# Binder Side Chains at the Interface with a Bacterial DUF7673 Domain

The target was a DUF7673 domain-containing protein from bacteria, and the binder was a 94-residue minibinder.

Target sequence: MGTQMKQLNQPVTAVQYFNSVAALVKVAQLDTSGSRAAAQVLLSAYNGSEWQLNVTDLCHLDQLNMFHAMTVIQGRASLMREPQEGIENGDDIFMDLWKRWERYNINNRHLRTCRECYGTGEVYANHDDENDYTTKTCPYCGGKGYC

Starting binder sequence: MSEEELEEIVRRGIEEAIEVVESYIKRGRRESKEEIAEQLADIFRRLSSYMKNASEDAEKVKKRFFRANQALKEALKNGKYDEKFIKKLRKALE

Modelled complex:
Amino acid sequence: MGTQMKQLNQPVTAVQYFNSVAALVKVAQLDTSGSRAAAQVLLSAYNGSEWQLNVTDLCHLDQLNMFHAMTVIQGRASLMREPQEGIENGDDIFMDLWKRWERYNINNRHLRTCRECYGTGEVYANHDDENDYTTKTCPYCGGKGYC
Amino acid sequence: MSEEELEEIVRRGIEEAIEVVESYIKRGRRESKEEIAEQLADIFRRLSSYMKNASEDAEKVKKRFFRANQALKEALKNGKYDEKFIKKLRKALE
Repeated sequence: MGTQMKQLNQPVTAVQYFNSVAALVKVAQLDTSGSRAAAQVLLSAYNGSEWQLNVTDLCHLDQLNMFHAMTVIQGRASLMREPQEGIENGDDIFMDLWKRWERYNINNRHLRTCRECYGTGEVYANHDDENDYTTKTCPYCGGKGYC
Repeated sequence: MSEEELEEIVRRGIEEAIEVVESYIKRGRRESKEEIAEQLADIFRRLSSYMKNASEDAEKVKKRFFRANQALKEALKNGKYDEKFIKKLRKALE
């Protein structure tokens, strides 16, 4: 029973929990594979019926953010406190994260990225004119970015 | 973001797309076409997001992205991720 075992059994304090939530929020506001993983941890802690962390997403986190992810998971379970409670403007931040990452919500994550707009929801209005960069709502996905 | 930074991001993104397809060919096309399509689409989604910040007079990077985008749309439509597609992407880098 090493130090690692003892560390995993110790309770997470509210301060540790919310500090790790805040750290992951900063990561989730970027656009990397680690950002997706951080968002899944946070949103799963926020609303477990709409967001369900895929454990393999954690493979995209570095050591520090893995520690934060595990802290949030443990703290959410042991403290029974929603992650936005300890974050300044937390309700608005989590609403923004929800919208930002909605493509990976449990209702959408099985769907394919739209092949016409790549998930942006927009396509060039004049495909044949390389000097016309105007865009229109993607007609194939209706602007959603996935099908 | 400066135009030089955007130019570098776009060039590296197109190079990443080339590497994805080169690896796919080298491995005997072991991945499904859907897996390759998702990887390429994600690269170009990120590039498209950066391109929204391009200034009105960034014609060189806009033209480069437009041409790479056209090549990708053709490949996605016909399902052909081959040397011809790579060549079109390399030409967009010129």

Nothing here was tested at the bench: the structures, and every effect on binding described below, are a model's predictions.

## Position 66 and its neighbours on binder helix 3

The first variant combined three mutations on binder helix 3, K63R/F66M/R67A. In the starting design, which served as the first template, K63 packed against target E130 and hydrogen-bonded to N131. F66 lay against Y124, D129, E130 and Y133, and R67 formed a salt bridge with E130. Carrying K63R/F66M/R67A, the binder was predicted to be impaired in binding relative to the template, which was therefore kept. The variant's placement on the target was too uncertain for its new contacts to be read. Losing the aromatic ring at 66 and the positive charge at 67 may both have mattered, but the combination cannot separate them.

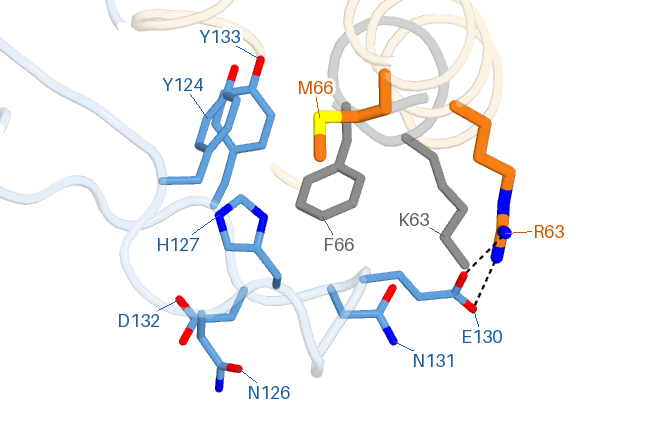
Close-up of F66M and K63R, with the old side chains in gray, the new ones in orange and target residues including Y124, E130, N131 and Y133 in blue. Here and below, any dashes link polar atoms that lie close in one sampled model; the text follows the consensus of the predictions, so the two can differ.

The second variant changed position 66 alone. F66Y kept an aromatic ring but added a hydroxyl group, at a site where F66 packed against target Y124, D129, E130 and Y133. The F66Y variant probably bound the target worse, according to the model, and the template stayed as it was. Again the complex was not placed with confidence, so no replacement contacts could be described. One possible reason is the cost of burying a polar hydroxyl where a purely nonpolar ring had been, though the contacts could not confirm this.

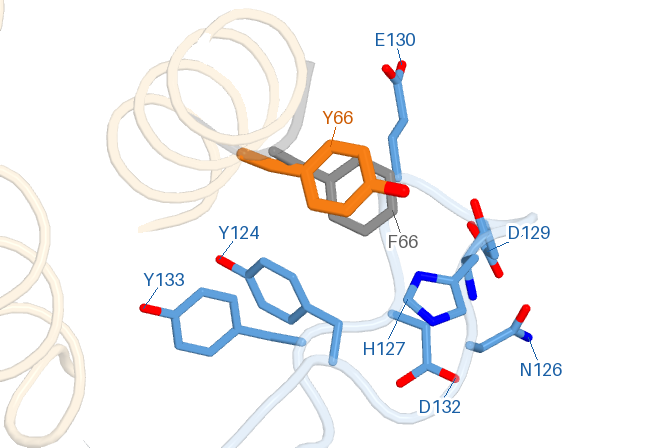
Close-up of F66Y, with target residues Y124, H127, D129, E130 and Y133 among those drawn.

## The surface around target Y118

F44, on binder helix 2, packed against target Y118. The mutation F44R replaced this aromatic side chain with a long, positively charged one. With F44R in place, affinity for the target would probably decrease, and the template was retained. The model gave no dependable position for the variant, so the fate of the arginine remained unclear. The likeliest explanation is the loss of a nonpolar ring that had rested against a tyrosine.

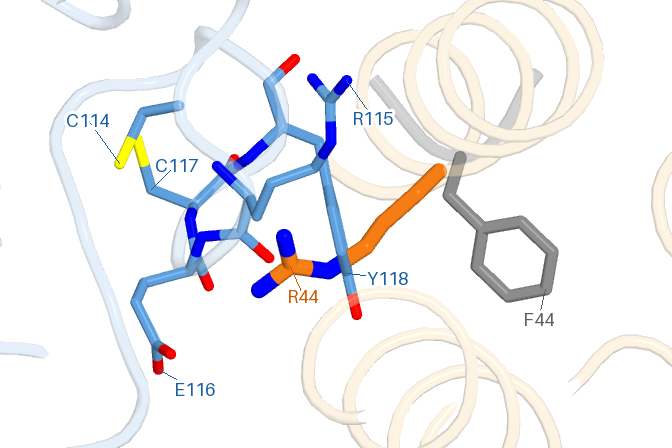
Close-up of F44R, with the variant laid onto the earlier design's pose and target residues R115, E116 and Y118 among those drawn.

The next variant, A41E/E59K/L76Y, spread its mutations over two helices. On helix 2, A41 packed against target Y118. On helix 3, E59 hydrogen-bonded to Y133, and L76 packed against R115 and Y118. The thing to know about A41E/E59K/L76Y is that it was predicted to weaken the interaction with the target, so the template did not change. No trustworthy arrangement of the new side chains emerged. The variant added bulk at 41 and 76 and reversed the charge at 59, any of which might have disturbed the fit. Their separate effects remain unknown.

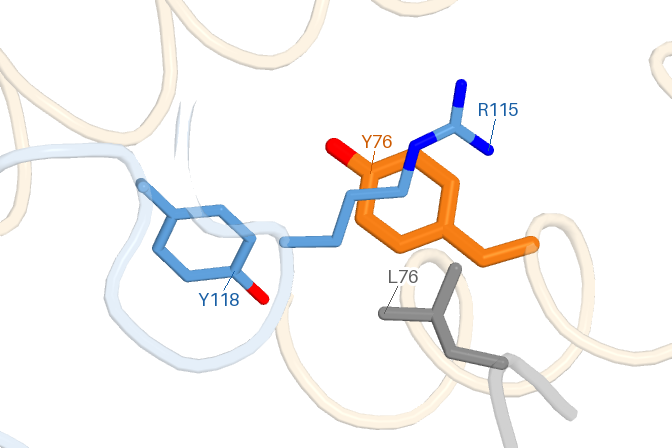
Close-up of L76Y, with target residues R115 and Y118 drawn.

L72, on helix 3, also packed against target Y118. L72M exchanged one nonpolar side chain for another that is longer and more flexible. For binding to the target, L72M was predicted to be highly beneficial, and the variant became the new template. M72 still packed against Y118. Elsewhere, F66 gained a contact with H127, while a hydrogen bond from the backbone of N69 to Y118 disappeared. Methionine's flexibility may have eased the packing, but these small changes in contact do not really explain so large a predicted gain.

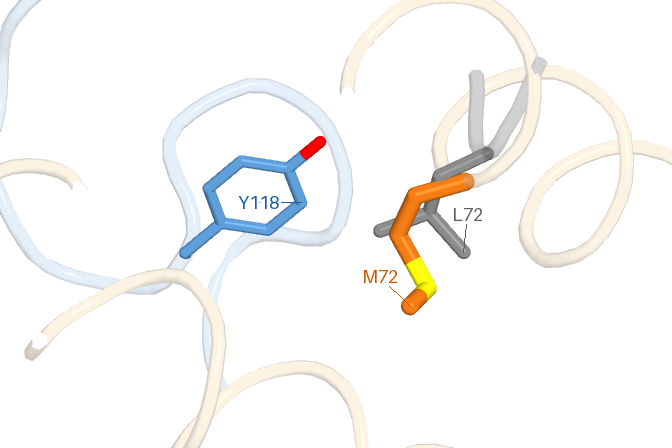
Close-up of L72M, with target residue Y118 drawn.

## Binder helix 2 between the T113 and D31 loops

Three mutations were then made together: A37F and Y50A on helix 2, and F65K on helix 3. In the template, A37 packed against target R115, Y50 made no lasting contact, and F65 lay at the very edge of Y124. Carrying A37F/Y50A/F65K, the binder was predicted to be improved in binding relative to the template, and it was carried forward. F37 now packed against T113, R115 and Y118, A50 packed against D31, and K65 remained at the margin of Y124.

Contacts elsewhere shifted as well. E16 hydrogen-bonded to S33 and D42 to Y104, whereas E38 lost its salt bridge with R115 and its hydrogen bond to the backbone of T113. R45 gave up a salt bridge with D31 and came near the like-charged R103. The broader nonpolar surface of F37 is a plausible contributor, but the gain belongs to the three mutations jointly.

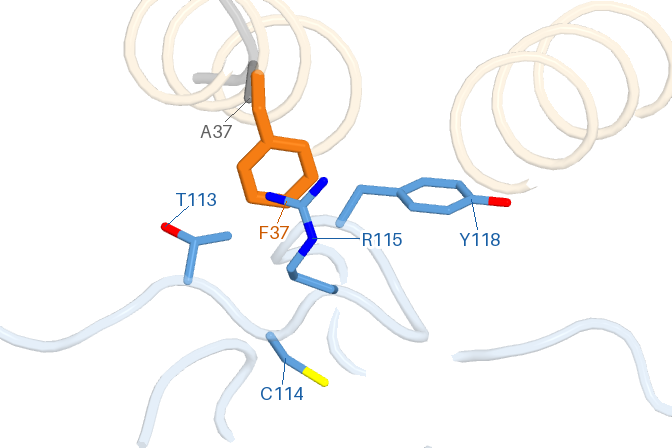
Close-up of A37F, with target residues T113, C114, R115 and Y118 drawn.

## The D31–S33 loop and the Y124 strand

The R46K/F66E variant altered both ends of the contact surface. R46, on helix 2, packed against target D31, T32 and S33, while F66, on helix 3, packed against Y124, H127, D129, E130 and Y133. The R46K/F66E variant probably bound the target much worse, in the model's estimate, and the template was kept. No reliable set of new contacts was obtained. A glutamate at 66 would bring negative charge towards the acidic D129 and E130, which may have been unfavourable, but the pair does not show how much each mutation contributed.

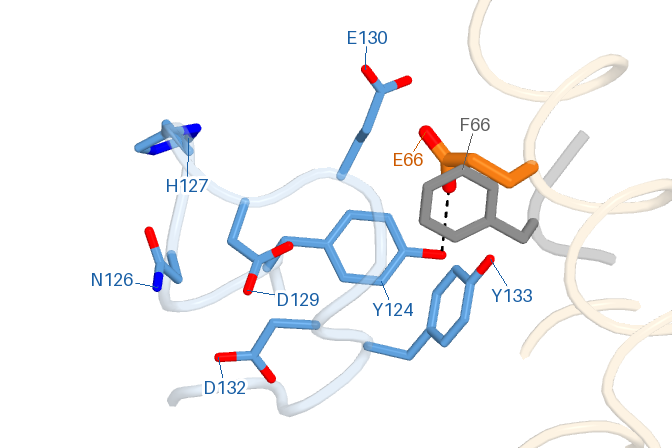
Close-up of F66E, with target residues Y124, H127, D129, E130 and Y133 among those drawn.

Tyrosine was next placed at 66 together with an acidic residue at 69, as F66Y/N69D. F66 had the same five target neighbours as before, and N69 packed against Y124. With F66Y/N69D, affinity for the target would probably increase, and this variant became the template. Y66 packed against Y124, E130 and Y133, while D69 packed against Y118 and Y124 and hydrogen-bonded to both.

D42 also packed against Y104, although A41 lost its contact with Y118, R67 its salt bridge with E130, and Q70 its hydrogen bond to the backbone of H127. The new polar contacts between D69 and the two tyrosines may have helped. F66Y alone had been predicted to be unfavourable in the starting design, but the template had since changed at other positions, so the gain cannot be assigned to either mutation.

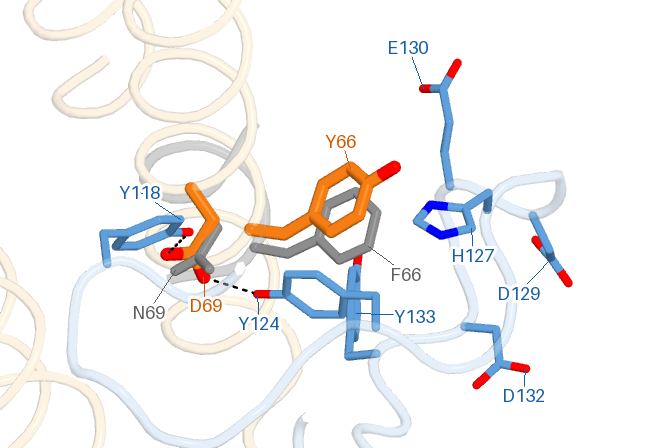
Close-up of F66Y and N69D, with target residues Y118, Y124, E130 and Y133 among those drawn.

The E7D/R46M variant returned to position 46. E7, on helix 1, made no lasting contact with the target, and R46 packed against D31, T32 and S33. The thing to know about E7D/R46M is that it was predicted to weaken the interaction with the target severely, so the template was left unchanged. D7 remained without a lasting contact, while M46 kept D31 and T32 but lost S33. The salt bridge between E38 and R103 was also lost, as was packing of D42 on Y104 and of A50 on D31. Removing a positive charge beside the acidic D31 is a reasonable explanation, although E7D was present too.

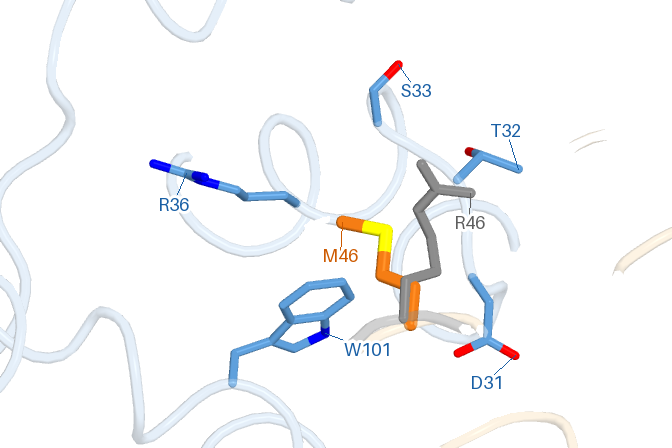
Close-up of R46M, with target residues D31, T32, S33, R36 and W101 drawn.

## The charged face of binder helix 2

E38 formed a salt bridge with target R103 and a hydrogen bond to T113. E38R reversed its charge. For binding to the target, E38R was predicted to be harmful, and the template was retained. R38 only skimmed T113. R45 regained a salt bridge with D31, but D42 lost its salt bridge with R36 and its packing on Y104, and S49 lost its hydrogen bond to D31. The simplest inference is that an arginine cannot replace an acidic partner for R103, since both carry positive charge.

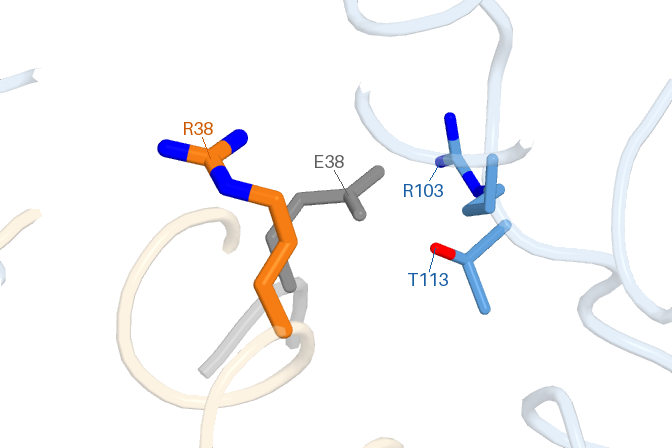
Close-up of E38R, with target residues R103 and T113 drawn.

R46K then tested position 46 by itself. The original arginine packed against target D31, T32 and S33, and lysine preserved its positive charge. Carrying R46K, the binder was predicted to be impaired in binding relative to the template, which remained in place. K46 made only a marginal contact with D31. R45 gained a salt bridge with D31, and A41 packed against Y118, but E38 lost its salt bridge with R103 and D42 lost both its hydrogen bond and its packing with Y104. Positive charge alone was apparently not enough here, perhaps because lysine lacks arginine's broader charged group.

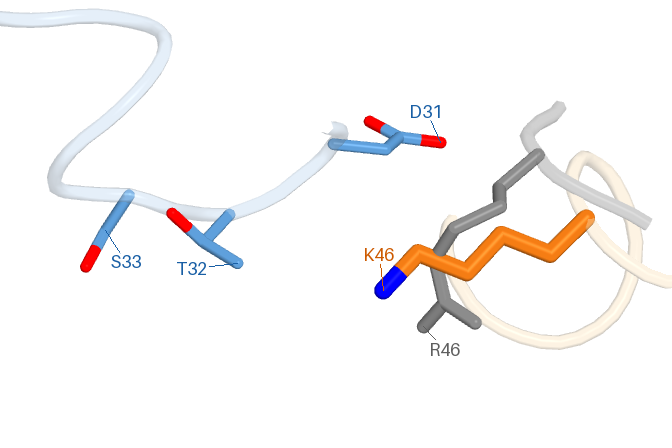
Close-up of R46K, with target residues D31, T32 and S33 drawn.

## The strand-facing side of binder helix 3

Y66 packed against target Y124, E130 and Y133. Y66V replaced the aromatic ring with a small, branched nonpolar side chain. The Y66V variant probably bound the target much worse, by the model's reckoning, and the template stayed. V66 still reached Y124 and Y133 but no longer E130. Some contacts appeared elsewhere, including a salt bridge between E34 and R112, while D42 lost its salt bridge with R36 and S49 its hydrogen bond to D31. Valine probably offered too little surface to fill the space left by the ring.

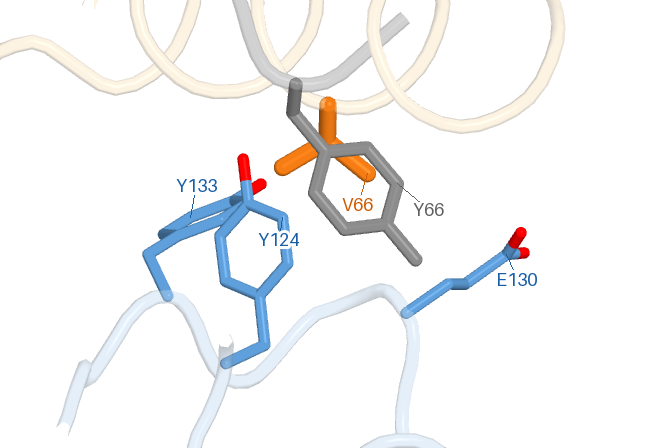
Close-up of Y66V, with target residues Y124, E130 and Y133 drawn.

K65 sat at the rim of the interface, with only a slight contact to target Y124. K65Y introduced an aromatic side chain there. With K65Y, affinity for the target would probably decrease sharply, so the template was not replaced. Y65 made slight contacts with T120 and Y124. Y66 gained a hydrogen bond to the backbone of H127, but E38 lost its salt bridge with R103, and D42 lost its contacts with Y104. The local contacts do not account for so large a predicted loss.

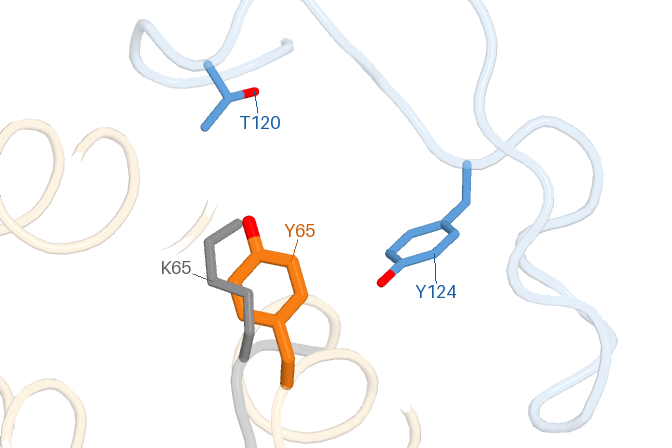
Close-up of K65Y, with target residues T120 and Y124 drawn.

D69 hydrogen-bonded to target Y118 and Y124 and packed against both. D69W exchanged this small acidic residue for a large aromatic one. The thing to know about D69W is that it was predicted to weaken the interaction with the target greatly, and the template was retained. W69 packed against Y124 alone. Several helix 2 residues made new contacts with T113 and T120, but D42 lost its contacts with Y104. The loss of both hydrogen bonds to the tyrosines is the most direct explanation.

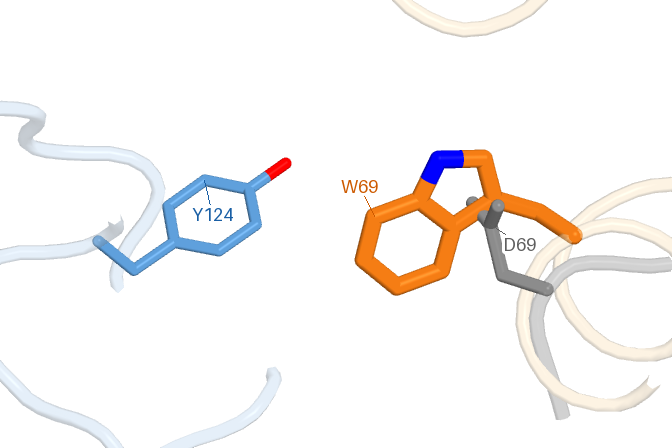
Close-up of D69W, with the old binder laid onto the new pose and target residue Y124 drawn.

## The corner formed by target D31, R100 and W101

S49, on helix 2, hydrogen-bonded to target D31. S49R replaced its short polar side chain with a long, positively charged one. For binding to the target, S49R was predicted to be beneficial, and it was carried into the template. R49 formed a salt bridge with D31, packed against D31, R100 and W101, and hydrogen-bonded to the backbone of R100, despite lying near that residue's like charge. Attraction to D31 and the longer reach of arginine probably outweighed this repulsion.

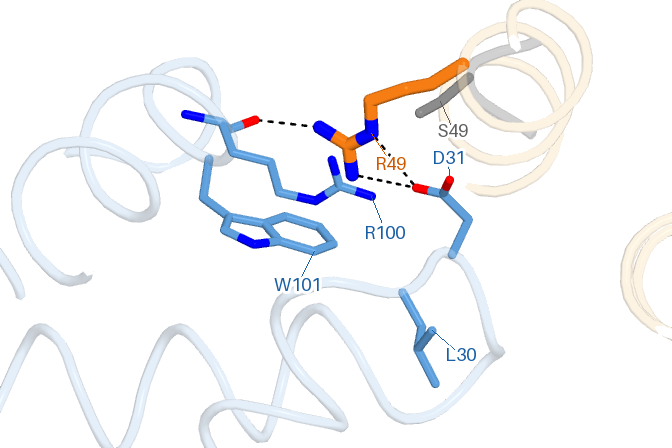
Close-up of S49R, with target residues L30, D31, R100 and W101 drawn.

## Binder helices 2 and 3 together

The E38R/K65L/Q70F variant revisited two positions and added a third. E38 formed a salt bridge with target R103 and a hydrogen bond to T113, while K65 and Q70 each met only the edge of Y124. Carrying E38R/K65L/Q70F, the binder was predicted to be strongly impaired in binding relative to the template, which was kept. R38 found no lasting partner, L65 stayed at the edge of Y124, and F70 grazed H127. Loss of the acidic partner for R103 fits the earlier E38R result, but the other two mutations may have added to the harm.

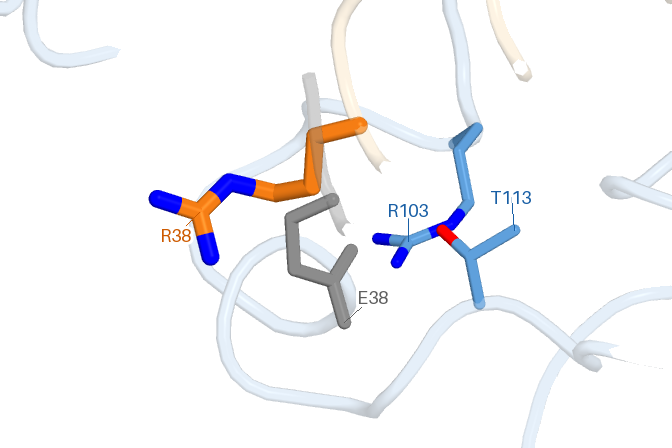
Close-up of E38R, with target residues R103 and T113 drawn.

F37Y/R49Y/M72L changed three positions that had been altered earlier. F37 packed against target T113, R115 and Y118, and M72 against Y118. R49 held its salt bridge with D31 and its contacts with R100 and W101. The F37Y/R49Y/M72L variant probably bound the target much worse, as modelled, so the template remained. Y37 kept its neighbours and added contacts with C114, including a hydrogen bond to its backbone, and L72 still packed against Y118. Y49, however, packed only against T120. Losing the positive charge opposite D31 is a likely contributor, though not an isolated one.

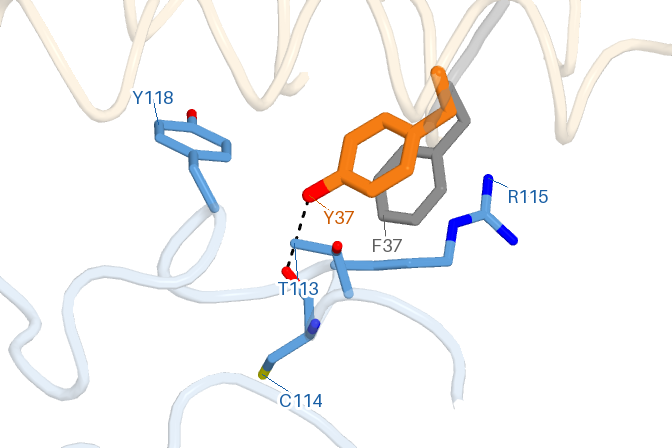
Close-up of F37Y, with target residues T113, C114, R115 and Y118 drawn.

D69K reversed the charge at the residue that hydrogen-bonded to target Y118 and Y124. With D69K, affinity for the target would probably decrease sharply, and the template was left as it stood. K69 still packed against both tyrosines and formed new hydrogen bonds to T120 and to the backbone of E122, but those to Y118 and Y124 were gone. As with D69W, losing the acidic group's bonds to the tyrosines may explain the result. The new hydrogen bonds evidently did not compensate in the model.

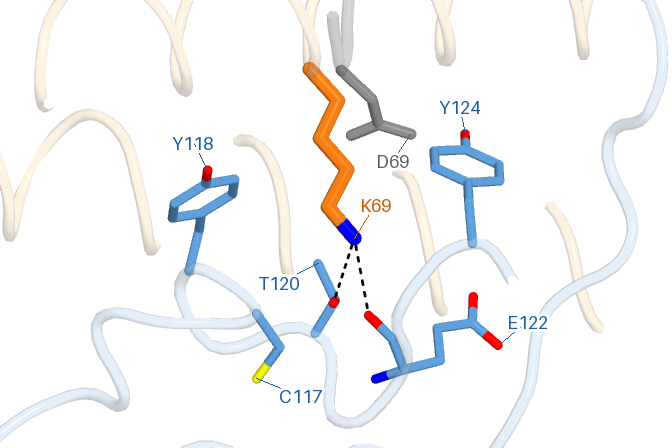
Close-up of D69K, with target residues Y118, T120, E122 and Y124 among those drawn.

The best design overall was therefore the S49R variant, which differed from the starting design by A37F, S49R, Y50A, F65K, F66Y, N69D and L72M. Its predicted binding was far better than that of the starting design, and its modelled interface was confident.

Final binder sequence: MSEEELEEIVRRGIEEAIEVVESYIKRGRRESKEEIFEQLADIFRRLSRAMKNASEDAEKVKKRKYRADQAMKEALKNGKYDEKFIKKLRKALE

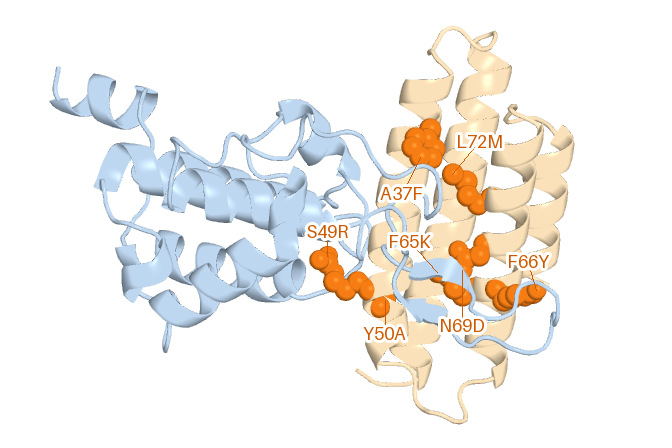
The whole final complex, with the target in pale blue, the binder in pale orange and the side chains that differ from the start shown as orange spheres.

## What this target wants from a binder

The predictions favor a binder whose helix 2 carries charges matched to the target. Position 38 should be acidic to face R103, and arginine there is best avoided. Position 46 favors arginine beside D31, T32 and S33: lysine alone was predicted to be worse, and methionine also fared poorly, though alongside another mutation. At 49, arginine is favored for its salt bridge with D31 and its reach to R100 and W101. D42, which pairs with R36 and Y104 in the final model, is worth preserving, although it was never mutated.

Around Y118, the predictions favor nonpolar side chains. Position 44 is better aromatic than arginine, and 72 favored methionine over leucine in the starting design. Phenylalanine at 37 belonged to a favorable combination, but its own contribution is unproven.

On helix 3, position 66 favors a large aromatic residue against Y124, E130 and Y133. Valine was predicted to be much worse, and the combinations containing methionine or glutamate also fared poorly. The choice between phenylalanine and tyrosine seems to depend on the surrounding sequence. Position 69 favors aspartate, which can hydrogen-bond to Y118 and Y124, over tryptophan or lysine. At 65, lysine is favored over tyrosine, for reasons the contacts do not reveal.

More contacts did not always mean better predicted binding. What the model favored was the right kind of contact: acid facing R103, arginine facing D31, an aromatic ring beside Y124 and Y133, and a small acidic residue between Y118 and Y124.